# Shaping a nanobody against a YitH acetyltransferase domain

This site asks a binder to solve two chemical problems at once: to cover nonpolar patches on helices and strands, and to satisfy the backbone groups and charged side chains among them. The target is a YitH acetyltransferase (GNAT) domain-containing protein from Nitrobacteraceae, possibly a single domain of it, and the binder is a nanobody. Every structure and binding outcome described here is a computational prediction, not a measurement.

Target sequence: MTSLARPTSSDLAIETMIGLARLATSHPIIVAGADSLLLHRDLHRRGYLRCATASGLYVRRGQYCAALIAGDRTLQAIEASIVSASRFLGATATIVVAIQSDEKGIGHKVRSRLEQLGFRIEAGVRCPSAFLLSAYRCNFASVGKAA

Starting nanobody: QVQLVESGGGLVQAGDSLRLSCAASGRSINRFLMAWFRQAPGKEREFVAAIWARDGITYYADSVRGRFTISKDNAKNTVNLRMNSLKSEDTAIYYCAAFEVILGGGGSLGEGNDYWGQGTQVTVSS

Co-folded model of the target and the binder:
């Protein structure tokens, strides 16, 4: 079975991340990972103008409703990007992580890190260059439990 | 596993329309991000269009936006690509693809499969 050695589907990957996070152009988005500058550029070209990198000096905590993370090739780098971006997400937020590593079991380890930060996995999609994993966090979910 | 079989390719004139069909068997298309890719001789395989079969949300490459329409038929478990206003640069082998969608965090995280059809040739003569 021939696997695609060089998919040219960067449009598919970013469109899928947008769809997984259900982004509107009005949404404030944080980007992180080794491809954060490319993500920022591509989001701006699509009209997502409220986009910032997690390393920016003027990025305020809790102001963002979604994070997109791509480009990291090791678990350690992916986890660092998740932790860095999560500081800027509000109580209700979605995070989408592009997992671009062959490391065995890496998806479950990324899930564990997201769950430690209060996220629940929503969906995963295998695209030609990455497994895209989305998760959401909603502190308002605890209100229903108080009953 | 899902098996994908494309049909509907052929030789057409520039400006013509053509409809490609991708029949899926084994599993419901609603479990996948369904897509069309194409590859011209000597070029890299490139994205054409995709549909989230569960939600019906569609995506298009800029080169085909406004000319091509991706759609699904759940009863036949098929995905279709209607190609209008064809140009010579649309000449390629068109592949149907299915990318597994895993909901709720179950299943094989990071180990999902992609499935590909054998391709169907579209040739647009000027």
């Amino acid at each position: 079975m021939t696997s695609l050695a060089r998919p040219t589907s960067s449009d598919l990957a970013i469109e899928t991340m947008i769809g997984l996070a259900r982004l509107a152009t009005s949404h404030p988005i944080i980007v992180a990972g080794a491809d954060s500058l490319l993500l920022h550029r591509d989001l701006h070209r699509r009209g997502y103008l409220r986009c910032a990198t997690a390393s920016g000096l003027y990025v305020r905590r809790g102001q963002y409703c979604a994070a997109l993370i791509a480009g990291d090739r090791t678990l350690q780098a992916i986890e660092a990007s998740i932790v860095s971006a999560s500081r800027f997400l509000g109580a209700t937020a979605t995070i989408v992580v592009a997992i671009q590593s062959d490391e065995k079991g890496i998806g479950h380890k990324v899930r564990s890190r997201l769950e430690q930060l209060g996220f629940r996995i929503e969906a995963g999609v295998r695209c030609p260059s990455a497994f895209l994993l989305s998760a959401y966090r909603c502190n308002f979910a605890s209100v229903g439990k108080a009953a | 596993q899902v098996q994908l079989v494309e049909s509907g390719g052929g030789l057409v004139q520039a400006g013509d329309s053509l409809r490609l069909s991708c029949a899926a068997s084994g599993r419901s298309i609603n479990r996948f991000l369904m897509a069309w890719f194409r590859q011209a001789p000597g070029k890299e395989r490139e994205f054409v269009a995709a549909i989230w079969a569960r939600d019906g949300i569609t995506y298009y490459a800029d080169s085909v936006r406004g000319r091509f329409t991706i759609s699904k038929d759940n009863a036949k478990n098929t995905v279709n690509l209607r190609m209008n206003s064809l140009k010579s640069e649309d000449t390629a082998i068109y592949y149907c693809a299915a990318f597994e969608v895993i909901l709720g965090g179950g299943g094989s995280l990071g180990e999902g499969n992609d499935y590909w059809g054998q391709g169907t040739q579209v040739t647009v003569s000027s």

Numbering is sequential along each chain, not by an antibody scheme. Substitutions are always in the binder, and each candidate is made from the running best and compared with it.

In the starting model, the binder's framework residues F37 and F47 rest on target L12, while L33 in CDR1 covers target T16 and V125. CDR3 runs alongside a target strand, pairing its backbone with the target's E122 and G124.

## Candidate 1: W52T/L109T

W52T/L109T is strongly disfavored by the calculation. In CDR2, W52 lies against target L20 and V125, while L109 in CDR3 nestles among target G107, H108, R111 and F131. With threonine at both positions, the model finds no reliable binding arrangement. Threonine is short and partly polar, so lost nonpolar cover is a plausible cause, though either substitution could be responsible.

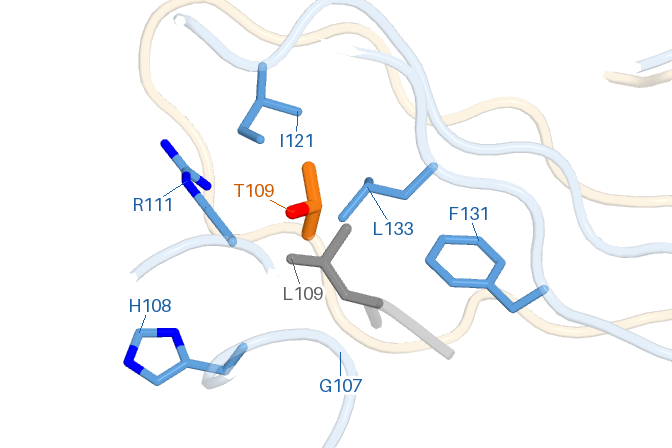
L109T beside target H108, R111 and F131, with the old side chain gray, the new one orange and target residues blue. Here and below, any dashes link polar atoms that lie close in one sampled model; the text goes by what most predictions agree on, which may be fewer bonds.

## Candidate 2: G105N/G107S

By the model, G105N/G107S is far less likely to bind. Both glycines belong to CDR3: the backbone of G105 hydrogen-bonds to target R111, and G107 only grazes target H108. The variant has no dependable placement. Glycine permits backbone angles that other residues resist, so added side chains may distort this turn.

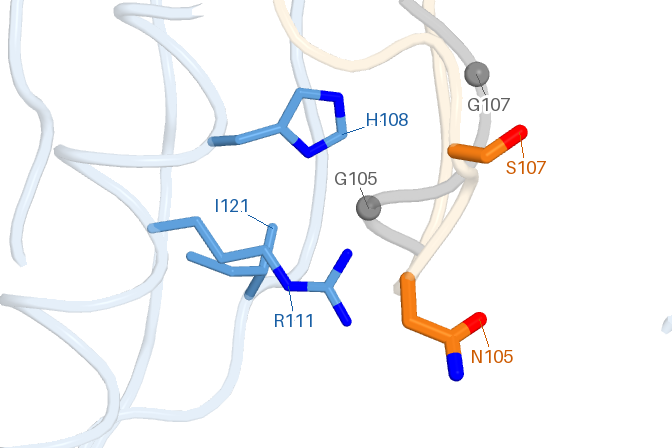
G105N/G107S with target H108, R111 and I121.

## Candidate 3: L109E/G110S

L109E/G110S is expected to reduce affinity. It puts a carboxylate where leucine touches target F131 and its neighbors, and adds a side chain to binder G110, whose backbone hydrogen-bonds to target R126. The predicted complex becomes uncertain. Although target R111 offers an opposite charge, this may not repay the cost of partly burying glutamate.

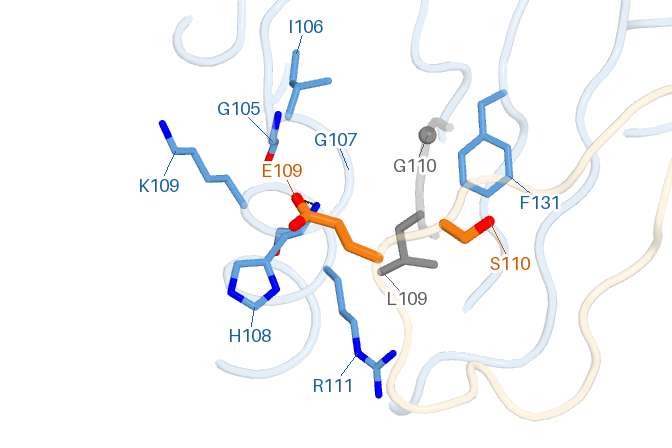
L109E/G110S near target G107, H108, R111 and F131.

## Candidate 4: V101L/G104S/L109F/G112E

The calculation weighs heavily against V101L/G104S/L109F/G112E, all in CDR3. Beforehand, V101 sits on target V125, G104 pairs backbones with target E122, L109 lies by target F131, and G112 brushes target R126. Afterward, no placement is trustworthy. Every substitution adds bulk and might crowd the loop, but none can be singled out.

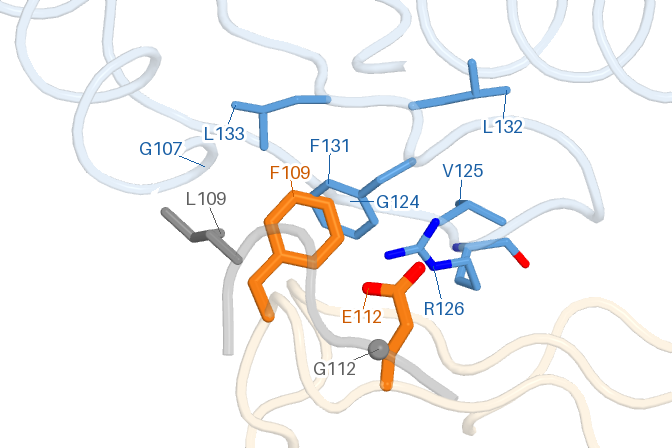
L109F/G112E, with the variant laid onto the earlier pose, near target V125, R126 and F131.

## Candidate 5: E100D/G110I

With E100D/G110I, binding becomes much less likely in the model, which cannot place the variant with confidence. In CDR3, E100 lightly touches target G124, V125 and R126, and the G110 backbone bonds to target R126. Aspartate keeps the charge but shortens the reach, while isoleucine is bulky and branched next to the backbone. Either might unsettle the loop.

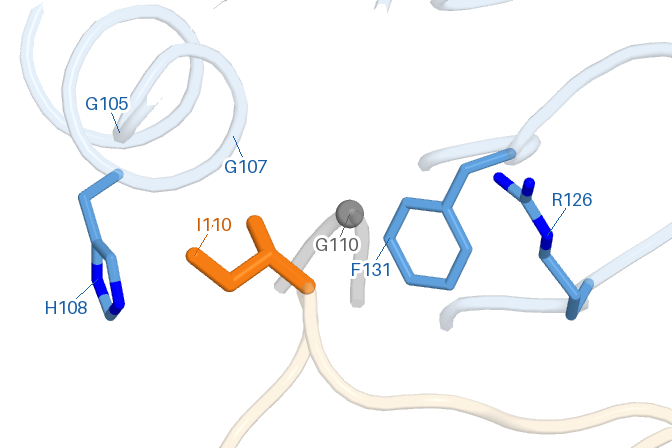
G110I with target H108, R126 and F131.

## Candidate 6: W52F

W52F leaves predicted affinity essentially unchanged. Phenylalanine covers target L20 and V125 just as tryptophan does, suggesting that an aromatic face is sufficient here and that the indole nitrogen adds little. The starting design remains the running best.

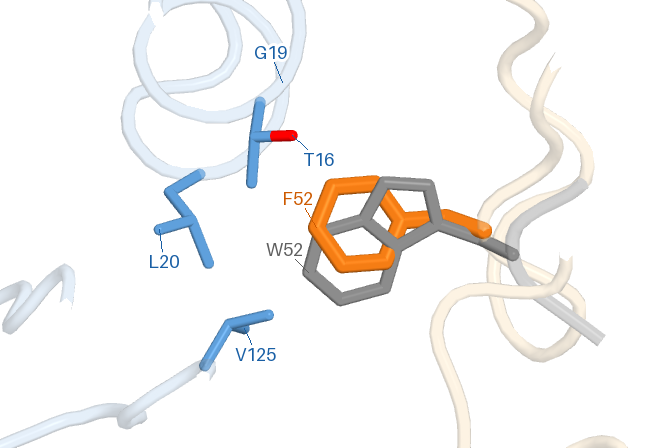
W52F beside target T16, L20 and V125.

## Candidate 7: Y59F/L109F

Y59F/L109F is favored by the calculation and becomes the running best. In CDR2, F59 leans on target E15 as tyrosine did, so the hydroxyl seems dispensable. F109 keeps target R111 but trades G107, H108 and F131 for the nonpolar strand residues I121 and L133. Elsewhere, binder E46 gains contact with target T8, and binder W52 with target T16.

Better nonpolar packing may explain the gain, though the two substitutions share the credit. L109F also appears in candidate 4, so that outcome probably depends on its companions.

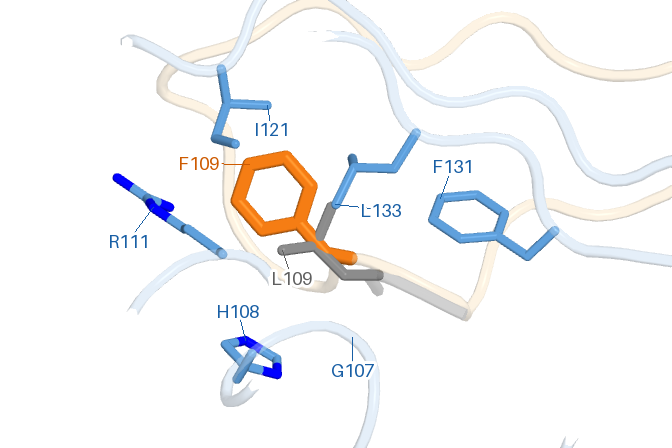
L109F among target R111, I121, F131 and L133.

## Candidate 8: R54Y/F59V/I102L/E111S

R54Y/F59V/I102L/E111S is expected to reduce affinity sharply, and no credible complex emerges. In the running best, R54 in CDR2 has no persistent target contact and E111 in CDR3 only skims target R126. More is at stake at F59, which lies on target E15, and I102, which pairs backbones with target G124. Valine may fall short of the helix, and leucine favors strand geometry less than isoleucine does, but these effects cannot be separated.

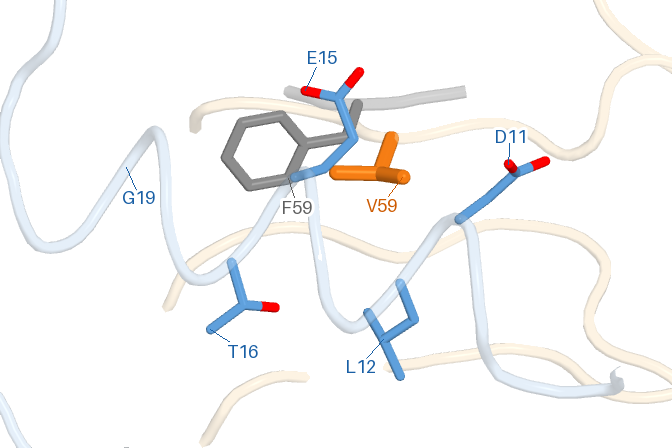
F59V with target L12, E15 and T16.

## Candidate 9: V101L/L103I/E111V/G112T

The model rates V101L/L103I/E111V/G112T as much less likely to bind and leaves its position unresolved. Before these CDR3 substitutions, V101 rests on target V125, and L103 grazes target E122 and A123. Binder E111 brushes target R126, to which the G112 backbone now hydrogen-bonds. Three newly branched residues may restrict the loop's shape. V101L is shared with candidate 4, which makes it suspect without isolating it.

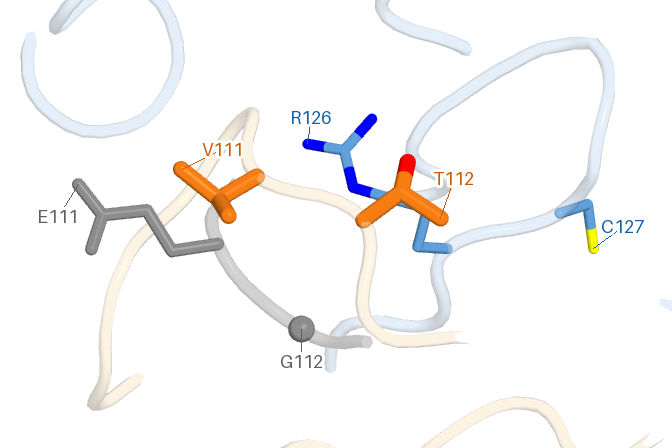
E111V/G112T, with the variant laid onto the earlier pose, beside target R126 and C127.

## Candidate 10: F109L/D114T

F109L/D114T is expected to enhance affinity and is carried forward. The restored leucine keeps target R111 and L133, gives up I121 and regains F131. Later in CDR3, T114 lightly touches target R126, where aspartate had no lasting contact.

Both leucine and phenylalanine evidently suit position 109 in the model. The improvement could come from repacking there or from removing the charge at 114; the contacts do not decide.

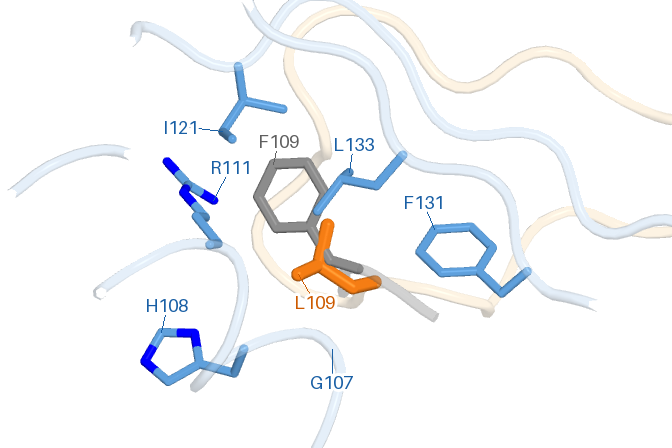
F109L amid target R111, I121, F131 and L133.

## Candidate 11: F99N

F99N makes the binder more likely to bind, by the model, and gives the new running best. Near the base of CDR3, phenylalanine presses on target L12 and P128, whereas asparagine only brushes these and target R126 and C127.

The gains lie elsewhere. Binder E100 forms a backbone-to-backbone hydrogen bond with target R126, and binder L33 and I102 gain packing on target V125 and F131, respectively. Meanwhile, binder W52 loses target G19 and binder F59 loses target L12. This substitution stands alone, so the credit is its own. Removing the ring probably lets CDR3 settle against the strand, showing that a well-packed side chain can still hinder its neighbors.

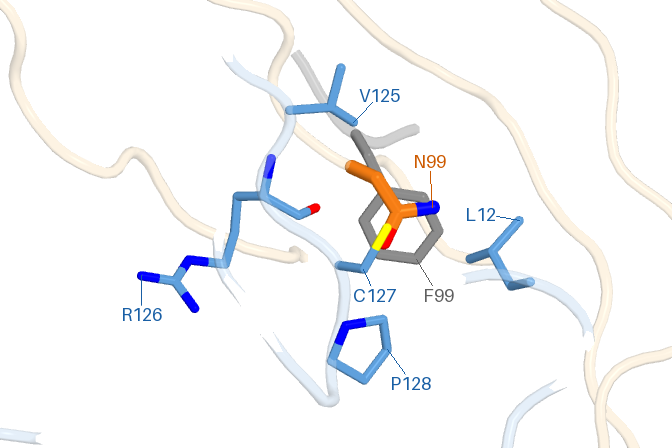
F99N with target L12, R126, C127 and P128.

## Candidate 12: G110D

The calculation is about indifferent to G110D, and the substitution is not kept. Glycine at this CDR3 position now only grazes target F131, and aspartate merely grazes target H108 instead. The loop apparently tolerates a side chain here, but the carboxylate finds no firm partner.

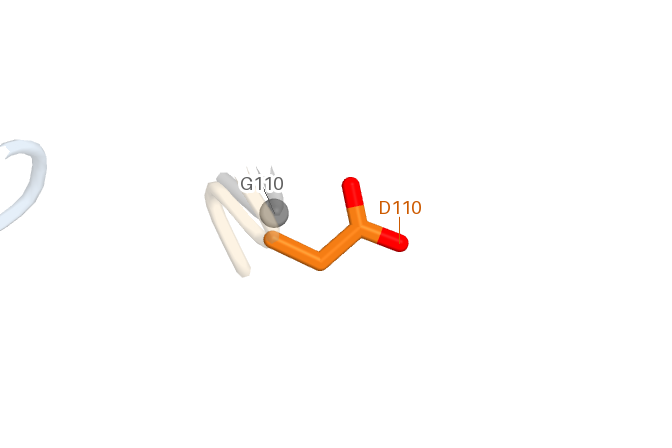
G110D, with no target residue close enough to be drawn.

## Candidate 13: A50K/L109N

A50K/L109N is predicted to lower affinity greatly, leaving no convincing docked structure. A50 in CDR2 sits just at the edge of target L12, and L109 by now only lightly touches target H108 and R111. Lysine may force a long, charged chain against the target's leucine. Asparagine continues the pattern of polar residues at 109 appearing in disfavored candidates, always alongside another substitution.

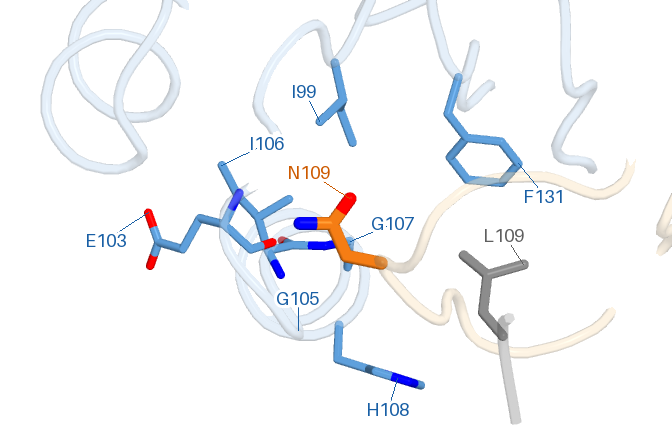
L109N, with the variant laid onto the earlier pose, near target G107, H108 and F131.

## Candidate 14: S108G/G110D/G112A/N113K

The calculation favors S108G/G110D/G112A/N113K, and all four CDR3 substitutions enter the running best. In place of glycine's faint touch on target F131, D110 lies against target G105 and hydrogen-bonds to the backbone of target I106, G107 and H108. These residues begin a helix, where unpaired amide NH groups suit a carboxylate cap.

A112 packs against target F131, replacing glycine's backbone bond to target R126. Position 108 still has no stable contact, and K113 skims target R126 as asparagine did. Binder F59 regains target L12, and binder G105 recovers its bond to target R111. In exchange, binder I102 leaves target F131, and binder E111 loses its bonds to target G107 and R126.

Since G110D alone changes little, its companions probably help the loop present the aspartate, perhaps through the flexibility of binder G108.

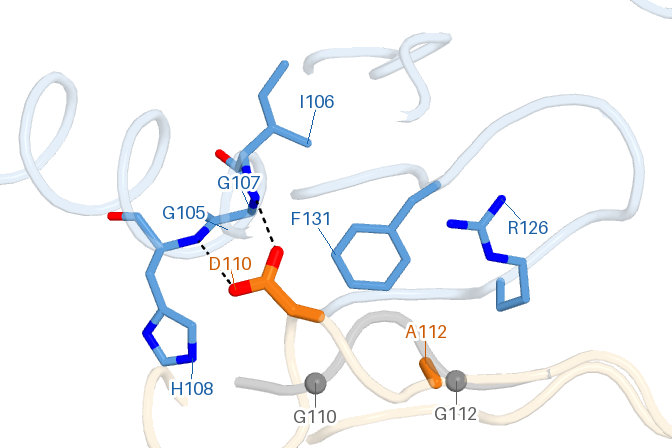
G110D/G112A with target G105, I106, G107, H108, R126 and F131.

## Candidate 15: W52N/I102N/G106V/D110K

W52N/I102N/G106V/D110K is far less likely to bind, according to the model, which offers no reliable complex. The substitutions remove the W52 ring from target T16, L20 and V125, and alter I102, the backbone partner of target G124. They also enlarge binder G106, which grazes target R111, and reverse the charge of the helix cap. Lysine cannot accept hydrogen bonds from the helix's amides, but any of the four may contribute.

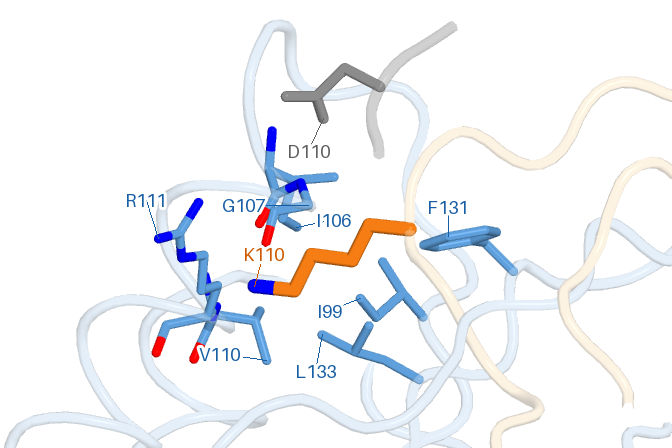
D110K, with the variant laid onto the earlier pose, near target I106, G107, R111 and F131.

## The final design

Candidate 14 is the overall best, with a confidently modelled interface, and is predicted to be far more likely to bind than the start. It carries Y59F/F99N/S108G/G110D/G112A/N113K/D114T.

Final nanobody: QVQLVESGGGLVQAGDSLRLSCAASGRSINRFLMAWFRQAPGKEREFVAAIWARDGITFYADSVRGRFTISKDNAKNTVNLRMNSLKSEDTAIYYCAANEVILGGGGGLDEAKTYWGQGTQVTVSS

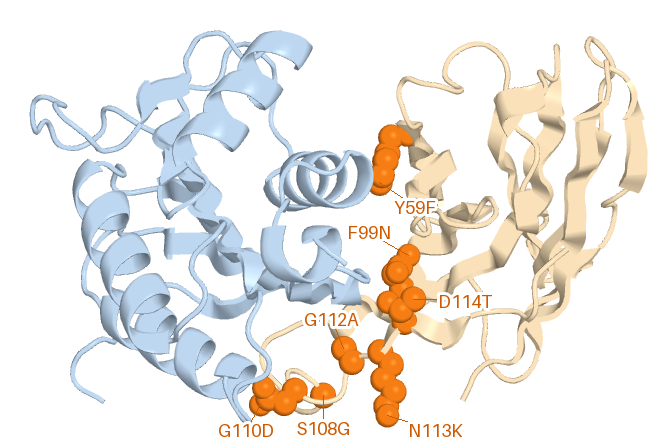
The whole final complex, with the target pale blue, the binder pale orange and side chains that differ from the start as orange spheres.

## What this target wants from a binder

The predictions favor nonpolar cover over the target's D11–L20 helix and neighboring V125 and P128. The binder supplies it through L33, F37, F47, F59, V101, W116 and an aromatic residue at 52. Binder D62 adds a salt bridge to target R45.

They also favor a CDR3 that follows the target strand, with binder E100, I102 and G104 pairing backbones with target R126, G124 and E122. Binder T114 bonds to the target R126 backbone, and the binder G105 backbone to target R111. Asparagine at 99 seems to leave room for this fit where phenylalanine does not.

Around target F131, the model prefers leucine or phenylalanine at binder position 109, alanine at 112, and aspartate at 110, provided the loop lets it cap the helix at target I106.

The predictions argue against small polar residues at 52, polar ones at 109, lysine at 50 or 110, leucine at 101, and added side chains on the binder's glycines at 104–107. Each warning comes from combined substitutions, so it marks a risk and does not establish a cause.